# A minibinder for a Mesorhizobium HicB antitoxin

The binder covers a surface formed by a β-sheet, the loop at its edge and a neighbouring helix. The middle is largely hydrophobic, with acidic side chains on either side. It belongs to a HicB family antitoxin of a type II toxin-antitoxin system from Mesorhizobium, and the sequence used may be just one domain of that protein.

Target sequence: MAGYRINVEPDDNGTLLITCPQLPIVVTFAEDEQGVRQHAVDAIETALASMIDDGEDVPRPDGQPGLVIDLPALTWLKLNLYWSLRDADITRAELARRLDWKRESVDRLFRLDHRSRLEQLEAAFSALGRTVEVDIRVAA

The starting design is a 63-residue minibinder: MEREYDEGPFLRRGNKLIARVYLIEDGKRIPVAEKVVEFDNLRKGIAEAQRVAEEEIEKLRRQ

Backbone model:
């Protein structure tokens, strides 16, 4: 599951309040149902970027039923790299040494607004003993 | 040429909402202002955060 479930609540003025139970930092709204996904993705990515910048733990999706908002694939890869680095309990400096990269090149992998190249992400996962697999599924 | 500004999603930290204002330049969001709104009712806090963010954007457009 490549995303987080959201709550959508209508209010008195016809807008839709969007919150995320696992990410209390997320608060946004949409003017109508058509805008919910776009606004939710933007809000979740903004919140994740803030949490990553602050070095906070990010809860993994808990698999509970609900309206799940899948994240863009690049965002999902970067989030998994963040979890992989923290699971390994190594620093970004150590990852940079393993890769023979400048520290800034490693830091960019954790910036959700930077369009990192897939080969760089794959190299970083490999340095952490992990392999990226891709599954393409029929949209629900 | 008029500069393009946008507000981003809010960030909730306890009883505070953080509203960021961005300059949109070459498809990038560049943070230019941040407003903090305290609230005791989330929906009222959202309305106030929207108001202060829009006010800041108007101020920036006049510069």

Every structure and outcome here is computed, with changes in binding judged from predicted complexes and never tested at the bench.

At the start, the binder's second strand pairs through its backbone with target Ile25 and Val27, while the binder's helix lies over the target's sheet. Each round makes one substitution in the best design so far.

## The binder helix against the target sheet

In round 1, with Arg43→Lys in the binder's helix, affinity for the target will probably decrease. Arginine forms salt bridges with target Glu9 and Asp11, hydrogen-bonds to the Pro10 backbone and rests against Asp11 and Leu17. Lysine keeps only the Glu9 bridge and the Leu17 contact. In this design, arginine's broad guanidinium group seems to span partners that a single amine cannot. The substitution is dropped.

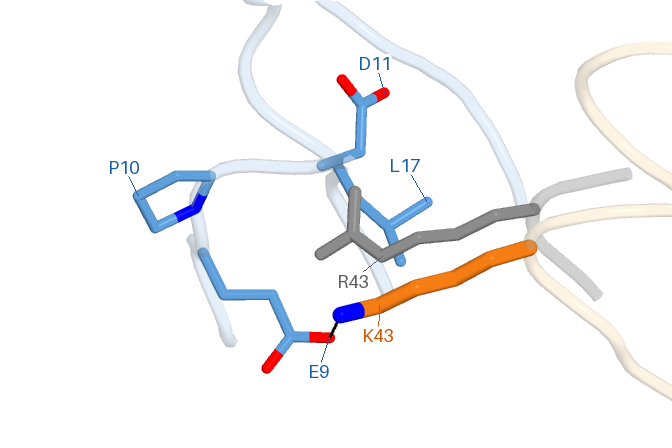
Arg43→Lys near target Glu9, Pro10, Asp11 and Leu17, with the old side chain gray, the new one orange and target residues blue. These views use one predicted model apiece and draw its polar contacts as dashes; the text follows the consensus of the predictions, so the two can differ.

With Gln50→Arg in round 2, further along the helix, the binder may well bind about as avidly as before. Both side chains lie against target Phe29, and arginine adds a salt bridge to Glu31. Elsewhere, binder Phe10 gains contact with target Val27, while binder Arg43 loses its bridge to Asp11. These shifts bring no net gain, so glutamine stays.

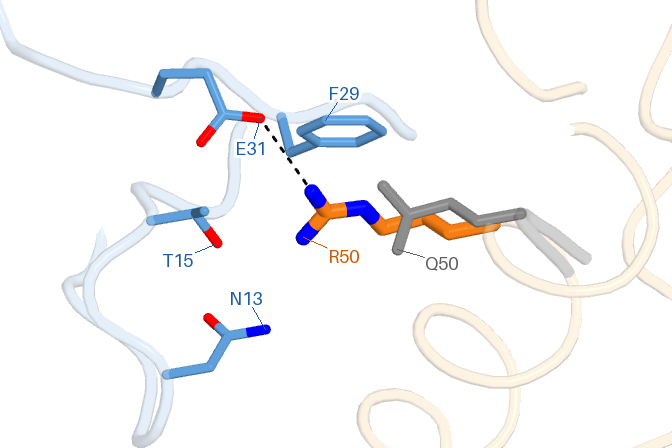
Gln50→Arg with target Asn13, Thr15, Phe29 and Glu31.

## The paired strand edge

By the model's reckoning, the Arg12→Trp variant of round 3 is a far weaker binder than the starting design. Binder Arg12, on the second strand, makes a backbone hydrogen bond with target Ile25 and packs against Ile25 and Val27. With tryptophan, no reliable binding arrangement emerges. A rigid, bulky ring may fit poorly where a flexible chain lay, and it is rejected.

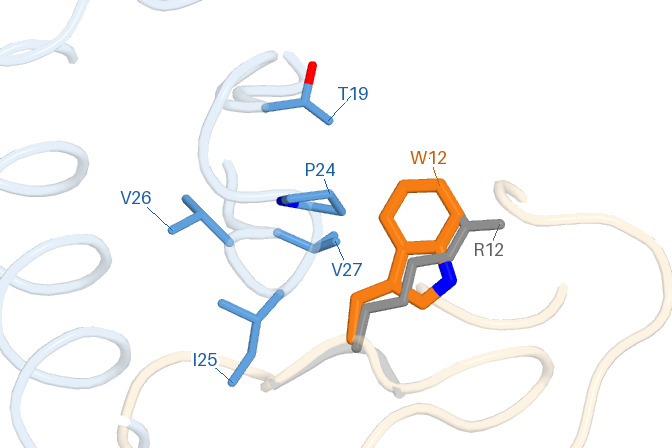
Arg12→Trp laid onto the earlier design's pose, with target Thr19, Pro24, Ile25, Val26 and Val27.

Once Arg12→Gly is made in round 4, the predicted interaction is severely undermined, and the binder again has no dependable position. Glycine could still offer the backbone hydrogen bond, but it has no side chain to cover target Ile25 and Val27, and it tends to loosen strands. Excess bulk therefore cannot be the only problem at this position. Arginine is kept.

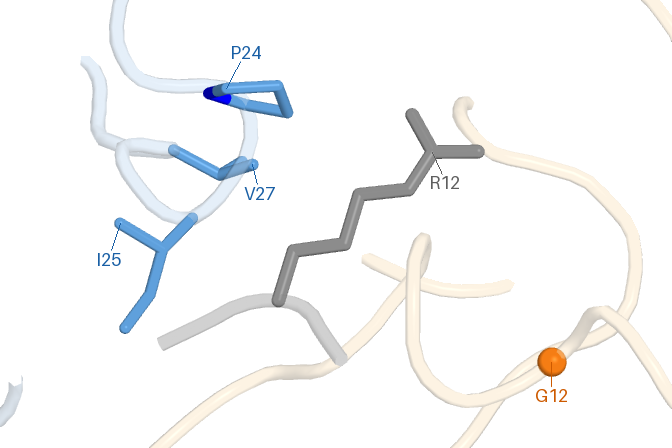
Arg12→Gly laid onto the earlier design's pose, with target Pro24, Ile25 and Val27.

## The helix face over Val27 and Phe29

With Ile46→Ala in round 5, the modelled complex seems more tightly bound. Isoleucine in the binder's helix touches target Val27, whereas alanine touches Phe29. Binder Phe10 and Leu42 now reach Val27, and binder Arg12 reaches Pro24, although binder Arg13 loses contact with Ile25. Removing a branched side chain plausibly lets the surrounding residues settle onto the target. This becomes the best design so far.

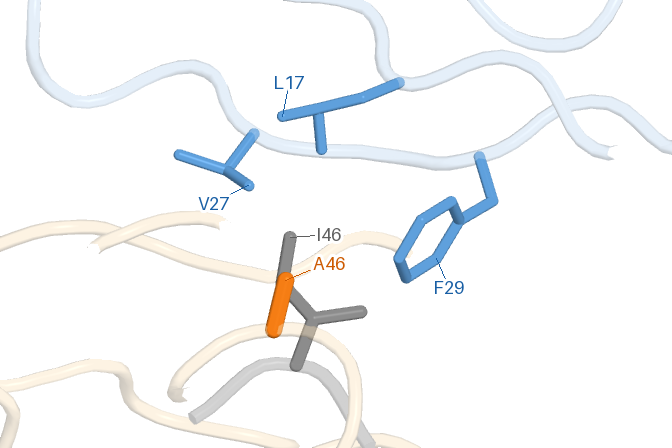
Ile46→Ala with target Leu17, Val27 and Phe29.

Round 6 repeats Arg43→Lys on this new background, yielding a binder predicted to grip the target about as firmly as the Ala46 design. Arginine's salt bridges to target Glu9 and Asp11 give way to packing on Glu9 and a hydrogen bond to the Pro10 backbone. Binder Glu7 gains contact with target Phe29 and binder Gln50 bonds to Asn13, while Ala46 leaves Phe29. The cost of lysine apparently depends on its surroundings, but with nothing gained, arginine remains.

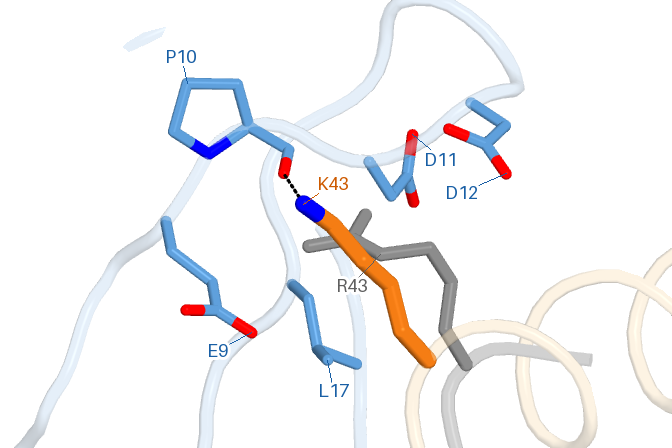
Arg43→Lys with target Glu9, Pro10, Asp11, Asp12 and Leu17.

When round 7 returns to Gln50→Arg, affinity will probably stay about where it is. Glutamine now only grazes target Phe29, while arginine packs against it and hydrogen-bonds to Thr15. However, binder Arg43 loses its Asp11 bridge and binder Ala46 its Phe29 contact. The longer side chain appears to rearrange contacts without improving the whole, and is not adopted.

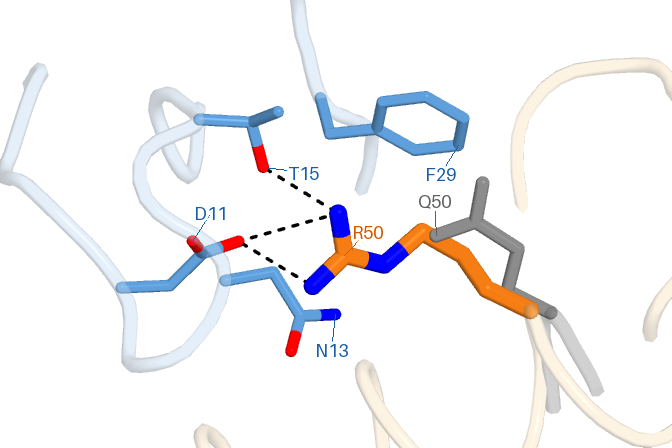
Gln50→Arg with target Asp11, Asn13, Thr15 and Phe29.

## The target helix and the area around Phe29

With Leu11→Arg in round 8, the binder may well bind far less avidly. Leucine projects from the binder's second strand into a patch made by target Ile25, Thr46 and Ala47, where loop meets helix. The arginine variant cannot be placed with confidence. A likely reason is that this mostly nonpolar patch needs a snug hydrophobic partner and offers little to a charge. Leucine stays.

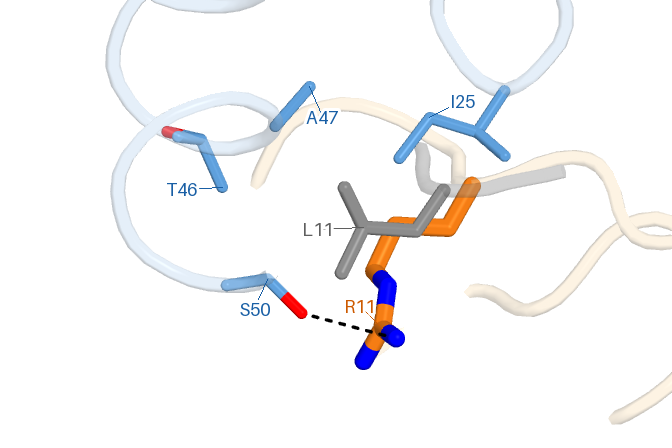
Leu11→Arg with target Ile25, Thr46, Ala47 and Ser50.

In round 9, the model rates the Ala47→Val variant a stronger binder than the best design so far. This position in the binder's helix only brushes target Phe29, both before and after, so the contacts do not explain the gain. The extra hydrophobic bulk might subtly adjust how the helix sits, but that is conjecture. Val47 is carried forward alongside Ala46.

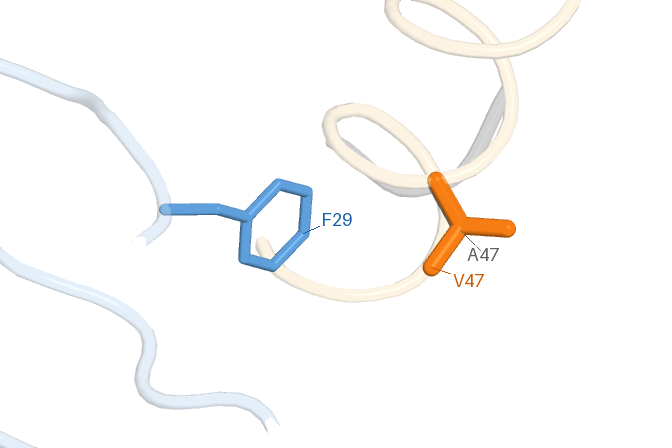
Ala47→Val beside target Phe29.

Once Gln50→Arg is made on the Val47 background in round 10, the predicted interaction is essentially preserved. Arginine keeps glutamine's packing on target Phe29 and bridges to Glu31, this time with no losses elsewhere. A salt bridge at the rim may be worth little because both partners already interact well with water. Glutamine is retained.

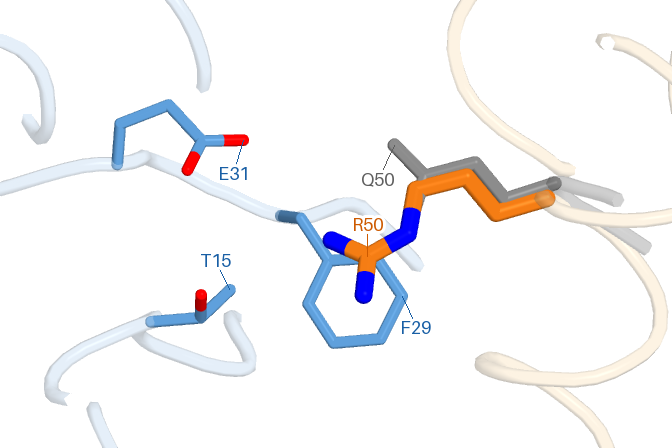
Gln50→Arg with target Thr15, Phe29 and Glu31.

## Along the binder's helix and first strand

With Ala53→Met in round 11, the computed complex seems more loosely bound. Neither residue at this helix position touches the target consistently, and binder Arg43 even gains a salt bridge to target Glu9. The contacts thus leave the decline unexplained, though a longer side chain might disturb the binder's own packing. Alanine stays.

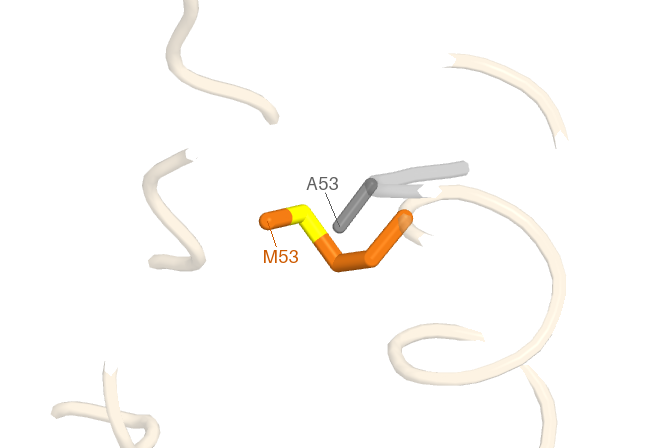
Ala53→Met, with no target residue close enough to be drawn.

In round 12, Glu7→Ile yields a binder expected to hold the target about as firmly as the best design so far. On the binder's first strand, neither side chain makes lasting contact with the target, and the only change is that binder Gln50 comes off target Phe29. Added hydrophobicity presumably earns nothing without a surface to cover, and glutamate is kept.

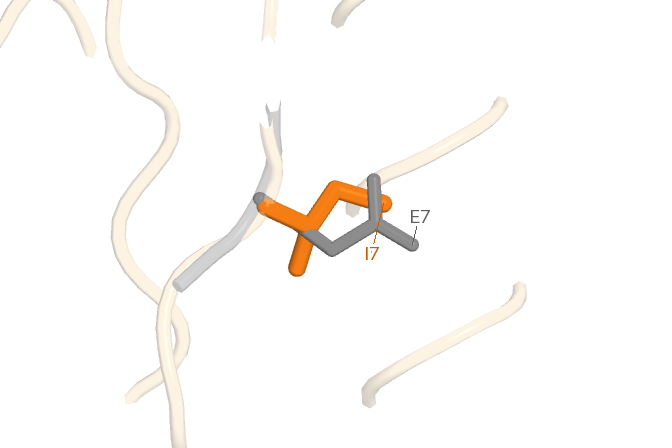
Glu7→Ile, with no target residue near enough to show.

## The strand edge and its neighbours

With Arg12→Tyr in round 13, affinity will probably fall sharply. Binder Arg12 now covers target Pro24, Ile25 and Val27 while keeping its backbone bond to Ile25, but tyrosine gives no trustworthy complex. Taken with tryptophan and glycine, this suggests a need for a long, flexible side chain along the strand edge. Whether its charge also matters is unresolved, since all three replacements remove it. Arginine remains.

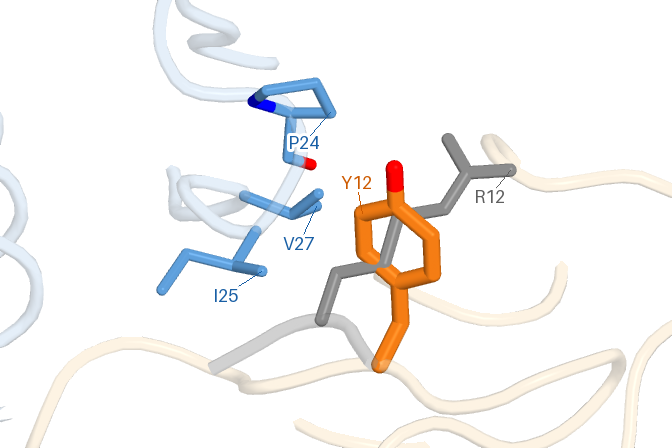
Arg12→Tyr with target Pro24, Ile25 and Val27.

After Leu17→Gly in round 14, the binder may well attach much less avidly. Binder Leu17 sits on the third strand and presses against target Val27; without its side chain, the model finds no convincing way to dock the binder. Glycine probably leaves a gap beside Val27 and may also weaken the binder's own sheet. The substitution is discarded.

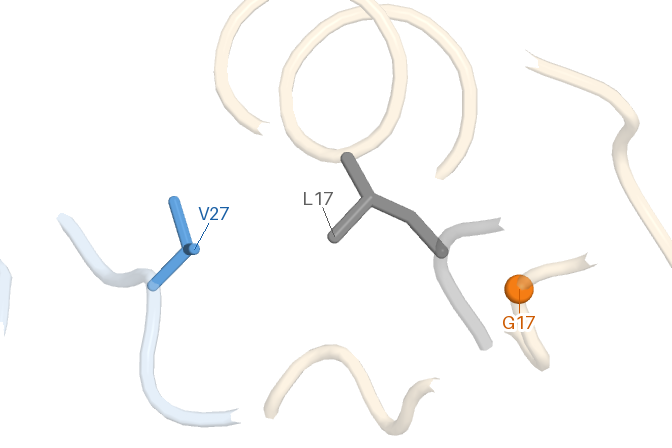
Leu17→Gly beside target Val27.

By the model's estimate, the Pro9→Met variant of round 15 is a much weaker binder than the best design so far. Binder Pro9, in the loop leading into the paired strand, rests on Asp42, Ala43 and Thr46 of the target helix. With methionine, the binder's placement becomes uncertain. Proline's compact ring likely both fits this surface and stiffens the loop, which methionine cannot do. Proline is retained.

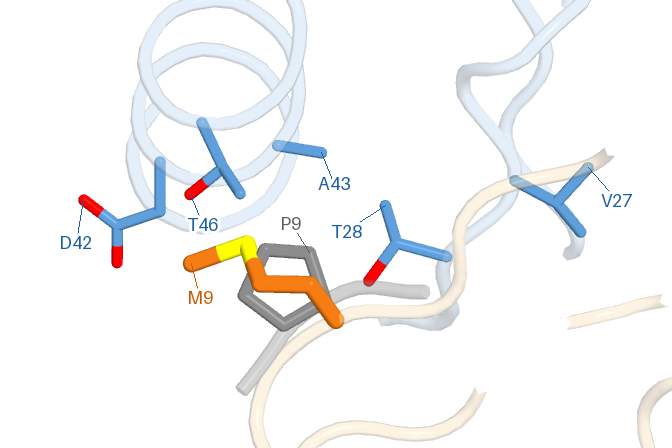
Pro9→Met with target Val27, Thr28, Asp42, Ala43 and Thr46.

## The Phe29 rim and the Ile25 patch

Once Gln50→Lys is made in round 16, the modelled interaction is left much as it was. Lysine keeps the packing on target Phe29 and adds a bridge to Glu31, while binder Arg43 gains a bridge to Glu9 and a hydrogen bond to the Pro10 backbone. As with arginine, extra polar contacts bring no clear benefit. Any of these long side chains seems adequate beside Phe29, and glutamine stays.

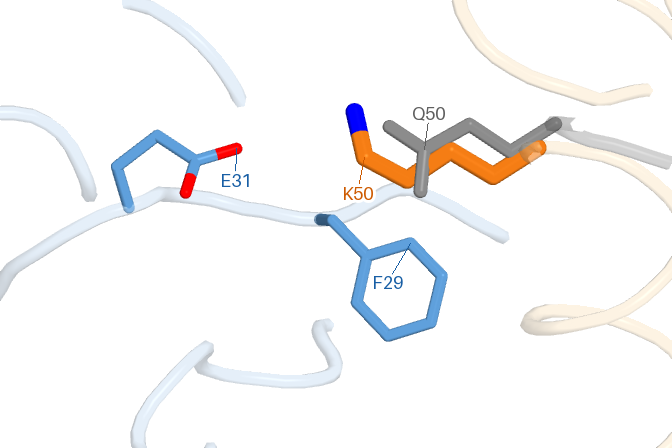
Gln50→Lys with target Phe29 and Glu31.

With Val47→Ile in round 17, the predicted complex seems about as tightly bound. Isoleucine, like valine, makes only glancing contact with target Phe29. This binder position appears to accept either β-branched hydrophobic residue, with no return on the additional carbon, so valine is kept.

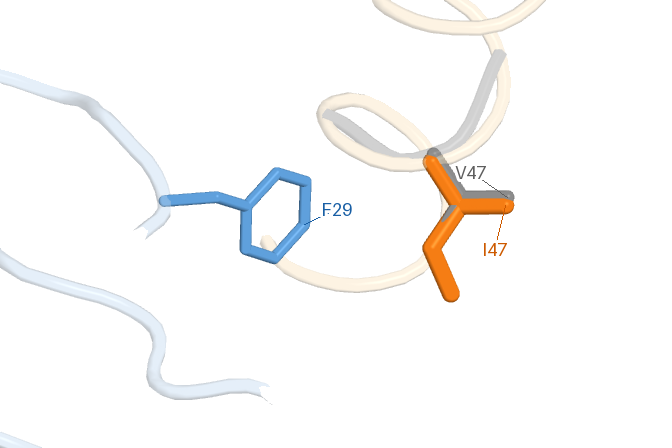
Val47→Ile beside target Phe29.

In round 18, Leu11→Gly yields a binder predicted to grip the target far less firmly. Binder Leu11 packs against target Ile25, Thr46, Ala47 and Ser50, whereas the glycine variant has no credible bound arrangement. Glycine would leave the patch empty and arginine would put a charge in it, so both results point to a need for hydrophobic filling. Leucine remains.

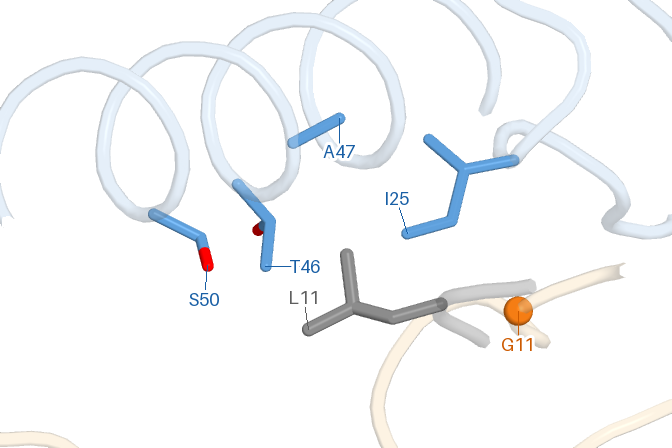
Leu11→Gly with target Ile25, Thr46, Ala47 and Ser50.

## The resulting complex

The best design overall is that of round 9, carrying Ile46→Ala + Ala47→Val. It is predicted to bind far better than the starting design, with a confidently modelled interface.

Final sequence: MEREYDEGPFLRRGNKLIARVYLIEDGKRIPVAEKVVEFDNLRKGAVEAQRVAEEEIEKLRRQ

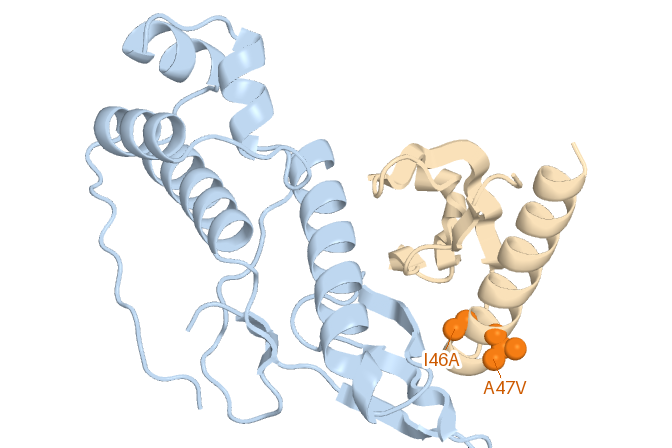
The whole final complex, with the target pale blue, the binder pale orange and the side chains that differ from the start as orange spheres.

## What this target wants from a binder

The predictions favor a strand that pairs with target Ile25 and Val27 through the backbones of binder Arg12 and Phe10. Around it, they favor proline at binder position 9 against the target helix, leucine at 11 in the Ile25 patch, long and flexible arginine at 12, and leucine at 17 against Val27. Binder Arg13 bridges to target Asp54 and Glu56, and binder Arg29 to Asp42, though neither is tested by substitution.

On the binder's helix, the predictions favor small alanine at 46 and valine or isoleucine at 47. Arginine is the safer choice at 43, facing target Glu9 and Asp11, since lysine matches it on only one of two backgrounds. Position 50 accepts glutamine, arginine or lysine beside Phe29, and a bridge to Glu31 brings no clear predicted gain.

The computed results argue most strongly against glycine at binder positions 11, 12 or 17, arginine at 11, large aromatic rings at 12 and methionine at 9. They also disfavor methionine at 53, even though that position makes no steady contact with the target.